# Substitutions in a minibinder against a Mycetocola ImmA/IrrE family metallo-endopeptidase

The target sequence, from this Mycetocola metallo-endopeptidase: MYDPHAHATDMGVKIVHRPIGKETGLWVPRYNAIFLRPGMTARHERSVLAHEVAHATLKHSATSRREEAAADQLAAYKLIDHDRLVSAFKWSRHIPEVALELWVTDHILRTYLRSPKWQDHP

The starting minibinder, 90 residues long: MKIWEKIKSLAEDPEDAGALYFIYVTKEAKRQGKSIKEVTKELVKENGLSKEEIKELLESAKDYLEIYKDVPKYAKAYQAMIEVFEELLQ

Here is the predicted structure of the unmutated complex.
Amino acid sequence: MYDPHAHATDMGVKIVHRPIGKETGLWVPRYNAIFLRPGMTARHERSVLAHEVAHATLKHSATSRREEAAADQLAAYKLIDHDRLVSAFKWSRHIPEVALELWVTDHILRTYLRSPKWQDHP
Amino acid sequence: MKIWEKIKSLAEDPEDAGALYFIYVTKEAKRQGKSIKEVTKELVKENGLSKEEIKELLESAKDYLEIYKDVPKYAKAYQAMIEVFEELLQ
Repeated sequence: MYDPHAHATDMGVKIVHRPIGKETGLWVPRYNAIFLRPGMTARHERSVLAHEVAHATLKHSATSRREEAAADQLAAYKLIDHDRLVSAFKWSRHIPEVALELWVTDHILRTYLRSPKWQDHP
Repeated sequence: MKIWEKIKSLAEDPEDAGALYFIYVTKEAKRQGKSIKEVTKELVKENGLSKEEIKELLESAKDYLEIYKDVPKYAKAYQAMIEVFEELLQ
């Protein structure tokens, strides 16, 4: 199971929980740090953190819409086990149910369904 | 309808059209029995993509190459697309 907190630690990226206004997470390259909004559920925070770790992995310096899309794709690729998704879809096609079972947000699951990995092997 | 316009009509976010372009090119290359490079060149020409559009696709492909660098099939496909885009921008 992918652990984005362990991944950030291995990269030397600091994780700081603090109020950040409207955002749930921020990759701040100047500080080599990720800021996370306090008070998210662990499931929601896992997906948010994976997205910010993806920005760090891709070395994004400004987060354009293109960069946001790529960060989502990398996060979904890391967070979702393809075989577990195929198994879950045998019993439910309701996105919120499957996302909860895979312990990701609906957004991350929808992102994976648009990915090359899913499109090649649905 | 041209392939590029179909891809754009399916995207919920205009920037997602670049990612969907990759998926479409690889499926079309398999279906036609053509190389990734051949299909990429054809789609750029058939759709009259501007240099600005090609630059956006190039940057997207570079990100996806990093994402899938450990999956040889995908890495090779993205590298082939990058080479075409770089050639067209010279």

The site was mostly helical. At one end, target Arg65 and Arg66 met acidic side chains from binder helices 2 and 4. In the middle, target Ala70, Gln73, Leu74 and Tyr77 lay against helix 4. At the other end, the target stretch from Arg114 to Asp120 faced mainly helices 2 and 5.

All structures and binding changes described here were predicted by computation, not observed in experiments. Each mutant was built on the best design so far, called the template. Residues belong to the binder unless marked as the target's.

1. Asp13Gly + Asp16Glu + Glu66Arg + Ile67Val came first. Asp13 had grazed target Arg65, Asp16 had formed a salt bridge with target Arg114, and Glu66 and Ile67 had rested on target Leu58 and Leu74, respectively. The calculation disfavored the mutant and gave no reliable complex. The smaller valine may have covered the target leucine less well, although any of the four substitutions could have contributed.

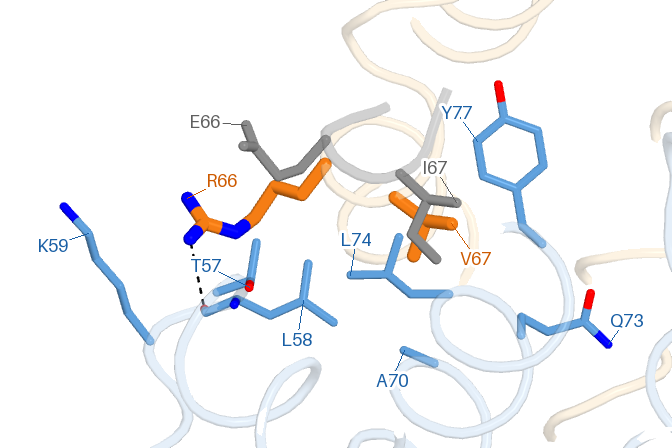
Ile67Val and Glu66Arg near target Leu58 and Leu74, with old side chains gray, new ones orange and target residues blue. Each close-up shows one of several predicted models, with close polar atoms joined by dashes; the text follows the consensus of the predictions, so the two can differ.

2. Phe22Met + Tyr68Trp + Asp70Phe + Lys73Thr replaced two rings lying against target Pro116. Tyr68 had also met target Tyr77, which Asp70 brushed, while Lys73 had paired with target Asp120. The set was predicted to be deleterious. The binder could not be placed with confidence, perhaps because ring packing and a charge pair were disturbed together.

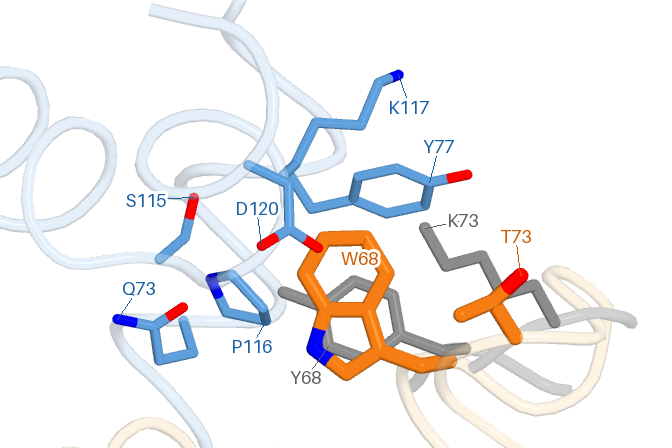
Tyr68Trp and Lys73Thr with target Tyr77, Pro116 and Asp120.

3. Phe22Trp + Asp63Arg + Tyr68Ala + Asp70Glu revisited three of those positions and added Asp63, which had hydrogen-bonded to target His60, paired with target Arg66 and touched target Ala70. This mutant was strongly disfavored by the calculation. No dependable pose emerged; an arginine facing an arginine, and the missing tyrosine ring, were plausible causes.

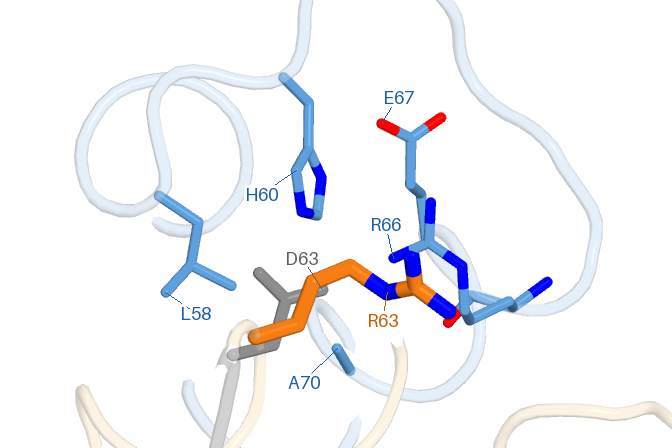
Asp63Arg, laid onto the earlier design's pose, beside target His60, Arg66 and Ala70.

4. In Thr26Leu + Lys30Arg + Glu66Gln + Val71His, the two helix 2 residues had lacked steady contacts, Glu66 had leaned on target Leu58, and loop residue Val71 had skimmed target Tyr77. The calculation favored the mutant, which became the template. Arg30 formed a salt bridge with target Asp120, which Leu26 grazed. His71 and Tyr68 engaged target Lys117 and Gln66 kept the old packing, though Tyr74 left target Pro116. The added contacts at this end of the site probably explained the gain.

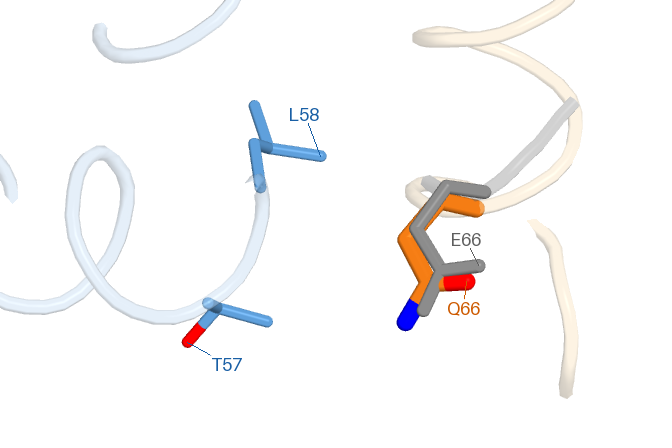
Glu66Gln beside target Thr57 and Leu58.

5. Next was Glu15Asp + Asp70Trp + His71Tyr + Tyr78Trp. Glu15 had paired with target Arg65, Asp70 had hydrogen-bonded to target Tyr77, His71 had met target Lys117, and Tyr78 had brushed target Pro116. The prediction was strongly deleterious, with no trustworthy arrangement of the chains. Three larger aromatic side chains may have been hard to accommodate.

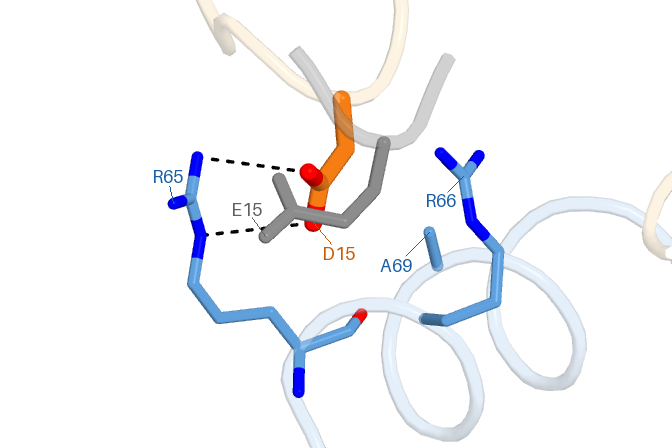
Glu15Asp with target Arg65, Arg66 and Ala69.

6. Glu15Gln + Ser60Thr removed the charge that had paired with target Arg65 and enlarged a helix 4 serine just within reach of target Arg66. The calculation heavily disfavored the pair and left the pose uncertain. The lost charge could not be separated from the effect of threonine, whose branched side chain generally suits helices poorly.

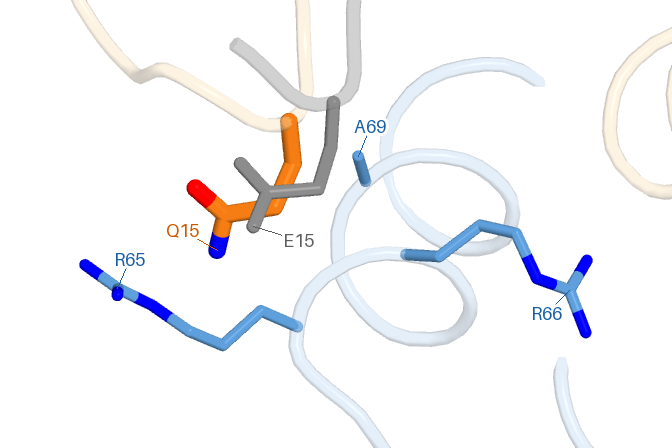
Glu15Gln facing target Arg65 and Arg66.

7. Gly18Ile + Ile36Val changed positions in helices 2 and 3 that had no steady contact with the target. Predicted to be beneficial, both were carried forward. Neither new residue held a contact, but Ile67 gained target Gln73 and Tyr74 regained target Pro116, while Tyr64, Gln66 and Tyr68 gave up contacts. The effect seemed indirect, possibly because replacing a flexible glycine steadied helix 2.

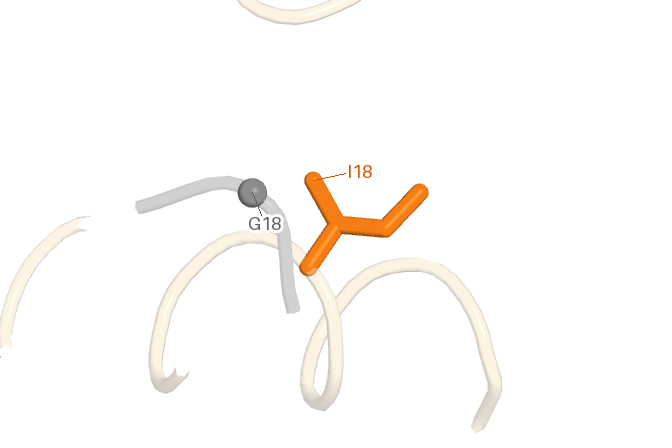
Gly18Ile, with no target residue near enough to be drawn.

8. Ile67Met + His71Asp altered the isoleucine nestled among target Ala70, Gln73 and Leu74, and a histidine that in this template only skimmed target Tyr77. It was predicted to be highly deleterious. No reliable complex was obtained. Flexible methionine may have fitted the patch less well, or the new loop charge may have been unsuitable.

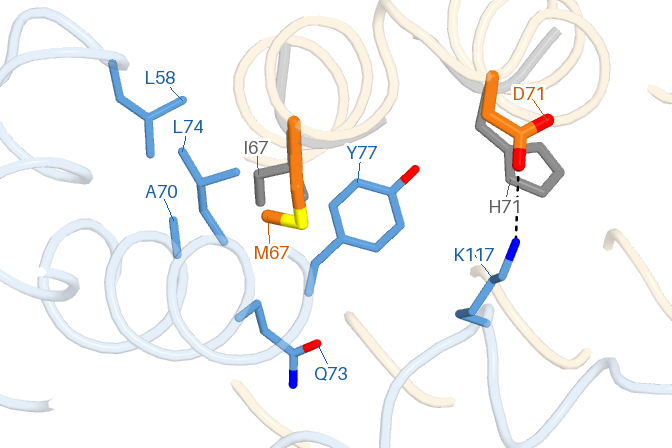
Ile67Met and His71Asp with target Ala70, Leu74, Tyr77 and Lys117.

9. Glu15Trp + Arg30Ala + Asp70Tyr + Tyr78Phe replaced the polar partners of target Arg65, Asp120 and Tyr77, plus a ring grazing target Pro116. The calculation strongly disfavored it. Trp15 lay against target Arg65, Arg66 and Ala69, and Phe78 kept its light touch, but Ala30 and Tyr70 held no steady contacts. The added packing apparently could not repay the lost polar interactions.

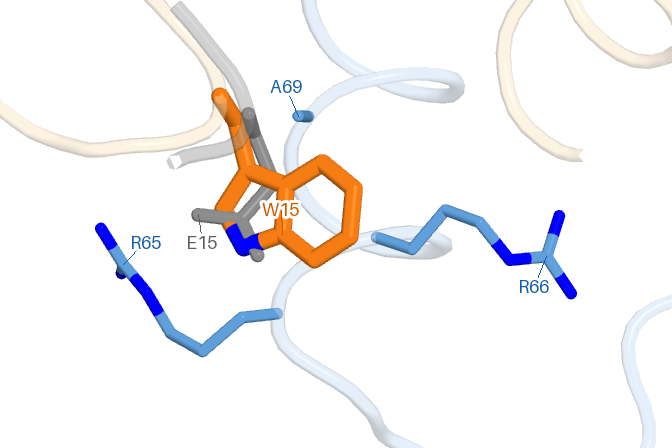
Glu15Trp beside target Arg65, Arg66 and Ala69.

10. Ala17Ser + Ile23Phe + Leu26Val + Lys27Leu lay entirely in helix 2. Ala17 had no steady partner, Ile23 had covered target Pro116 and Gln119, Leu26 had met target Asp120, and Lys27 had hydrogen-bonded to the backbone of target Gln119. A large deleterious effect was predicted. Phe23 kept the same partners and Ser17 found none, while Val26 lost contact and Leu27 only brushed target Asp120. The losses at 26 and 27 offered a likely explanation.

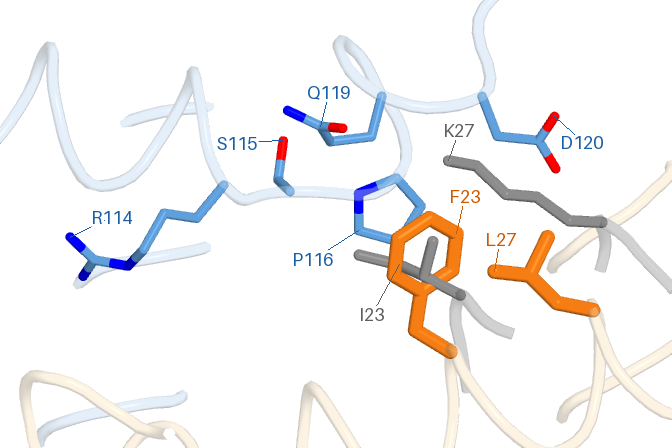
Ile23Phe and Lys27Leu near target Pro116, Gln119 and Asp120.

11. Leu26Arg + Lys27Arg changed the same neighbors of target Asp120 and Gln119. This was predicted to be neutral, and the template stayed. Arg27 preserved the backbone hydrogen bond, and Arg26 paired with target Asp120, but Arg30 and Lys73 lost their salt bridges to it. The positive side chains seemed to compete for one carboxylate.

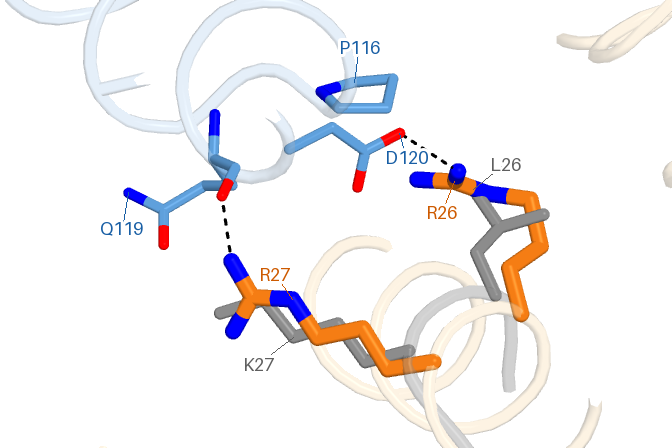
Lys27Arg and Leu26Arg with target Pro116, Gln119 and Asp120.

12. In Lys6Glu + Glu15Gln + Ala19Asp + Leu57Met, only Glu15 had held steady contacts, pairing with target Arg65 and touching target Ala69. The mutant was favored by the calculation and became the template. Gln15 lay along target Arg65 and Arg66, Asp19 grazed target Ala69, and Tyr64 regained target Pro116; Glu6 and Met57 stayed off the interface. Glu15Gln had also appeared in mutant 6, so its companions evidently mattered. Perhaps Asp19 restored negative charge near the target's arginines.

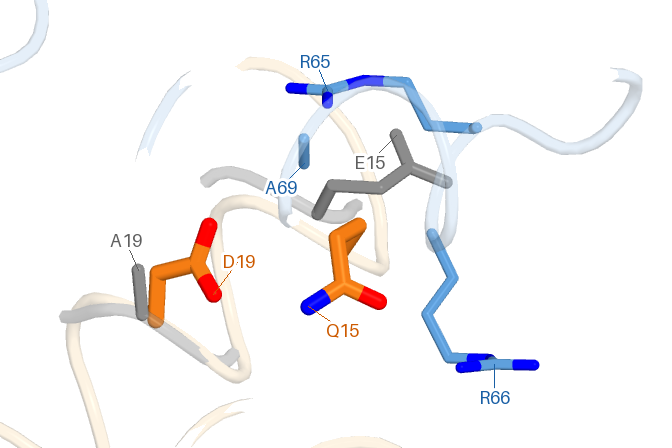
Glu15Gln and Ala19Asp near target Arg65, Arg66 and Ala69.

13. Tyr64Ala + Gln66Asp + Ile67Leu + Tyr78Met changed the tyrosine resting on target Pro116, the isoleucine on the central patch, and two residues lightly touching target Leu58 and Pro116. It was strongly disfavored by the calculation, which could not settle on a pose. Removing a ring while reshaping position 67 may have undone the packing of helix 4.

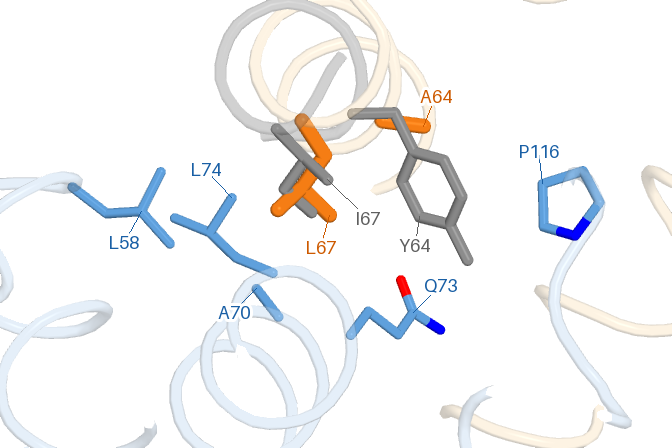
Ile67Leu and Tyr64Ala with target Ala70, Gln73, Leu74 and Pro116.

14. Gln15Glu + Asp16Glu + Arg30Lys + His71Val altered partners of target Arg65, Arg114, Asp120 and Lys117, in that order. The combination was predicted to be very deleterious. Glu15 and Lys30 formed salt bridges, but Lys30 lacked arginine's packing and backbone hydrogen bond. Glu16 ceded its salt bridge with target Arg114 to Asp19, and Val71 left target Lys117. Matching charges was apparently not enough without the matching shapes.

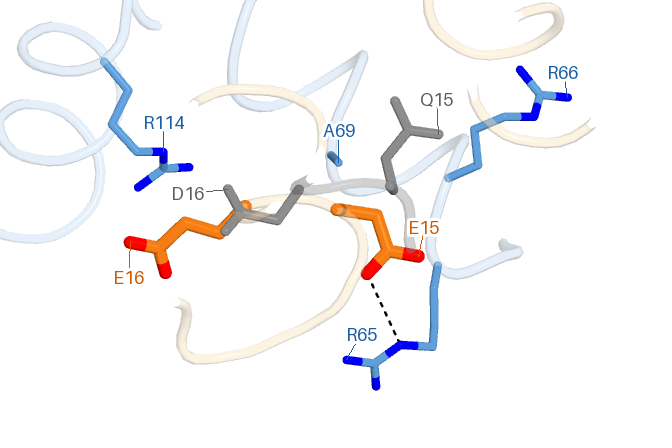
Gln15Glu and Asp16Glu with target Arg65, Ala69 and Arg114.

15. Glu59Gln + Ile67Phe + Asp70Tyr + His71Asn ran along helix 4 into the loop, where the old residues had touched target Arg66, Leu74, Tyr77 and Lys117, respectively. The calculation disfavored it by a wide margin and yielded no convincing complex. Phenylalanine may have crowded the central patch, though the loop substitutions could equally have been responsible.

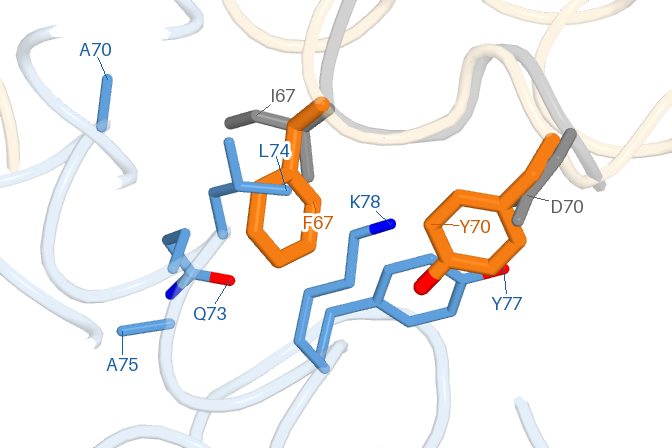
Ile67Phe and Asp70Tyr, laid onto the earlier design's pose, near target Gln73, Leu74 and Tyr77.

16. Gln15Glu + Leu26Thr + Arg30Lys + His71Val restored four starting residues. It shared three substitutions with mutant 14 and also replaced Leu26, which had skimmed target Pro116 and Asp120. The predicted effect was strongly deleterious, and the pose was unresolved. Since Asp16 was retained here, Asp16Glu was probably not the sole problem in mutant 14.

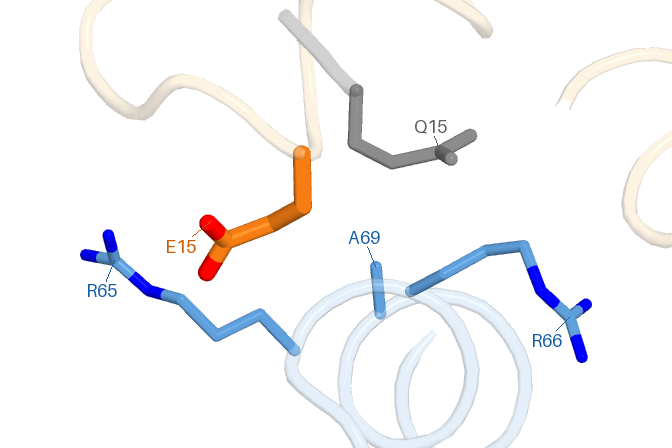
Gln15Glu facing target Arg65, Arg66 and Ala69.

17. Leu26Val + Arg30Ala shortened that lightly touching leucine and the arginine that had held both the side chain and backbone of target Asp120. The pair was heavily disfavored by the calculation. Neither replacement kept a steady contact, and Ile23 and Tyr64 came off target Pro116. This suggested that the two longer side chains together helped secure this end of the interface.

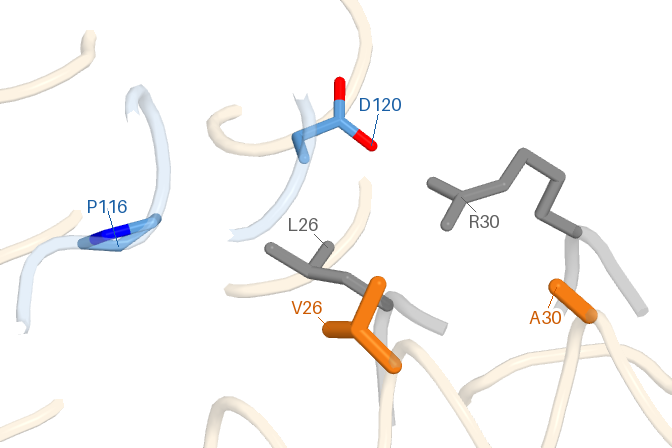
Arg30Ala and Leu26Val near target Pro116 and Asp120.

18. In Leu26Tyr + Lys27Asn + Asp63Tyr + Tyr74Ala, the first two residues had made only glancing contacts around target Asp120. Asp63 had paired with target Arg66, while Tyr74 had lain on target Lys117 and hydrogen-bonded to target Asp120. The mutant was predicted to be highly deleterious. Tyr26 and Asn27 hydrogen-bonded to target Asp120 and Gln119, Tyr63 spread over target His60, Arg66, Glu67 and Ala70, and Ala74 met target Pro116. These contacts presumably did not offset losing the salt bridge at 63 and the ring at 74.

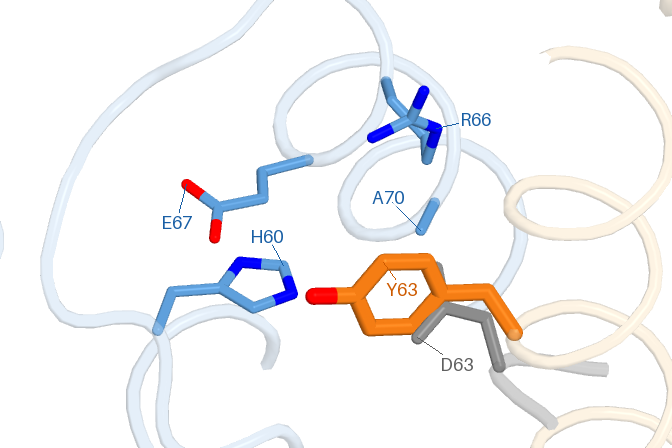
Asp63Tyr among target His60, Arg66, Glu67 and Ala70.

The best design was mutant 12, which also carried the substitutions of mutants 4 and 7. The calculation strongly favored it over the start and modelled its interface with confidence.

Its sequence: MKIWEEIKSLAEDPQDAIDLYFIYVLKEARRQGKSVKEVTKELVKENGLSKEEIKEMLESAKDYLQIYKDHPKYAKAYQAMIEVFEELLQ

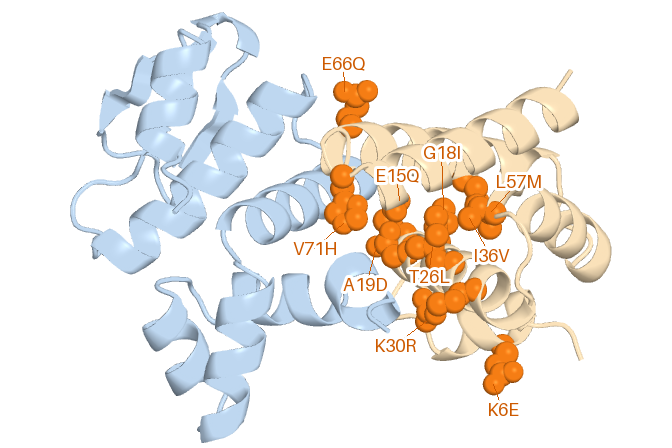
The final complex, with the target pale blue, the binder pale orange and side chains that differ from the start as orange spheres.

The predictions favored a binder with three features. The first was short acidic side chains facing the target's arginines: Asp13 at target Arg65, Asp16 at target Arg114 and Asp63 at target Arg66, with Gln15 and Glu59 packed alongside. The second was a closely fitted middle, with Ile67 on target Ala70, Gln73 and Leu74, and the rings of Tyr64 and Tyr68 joining Ile23 around target Pro116. The third was a polar network at the far end, where Arg30, Lys73 and Tyr74 held target Asp120, His71 met target Lys117 and Asp70 hydrogen-bonded to target Tyr77.

Because substitutions always came in groups, these individual roles remained inferences. Within that limit, the predictions argued against replacing Ile67, Tyr68 or the loop pair Asp70 and His71, against shortening Arg30, and against removing the negative charge at 63. They offered no reward for crowding more positive charge around target Asp120, and they disfavored mutants that traded salt bridges for bulky aromatic contacts.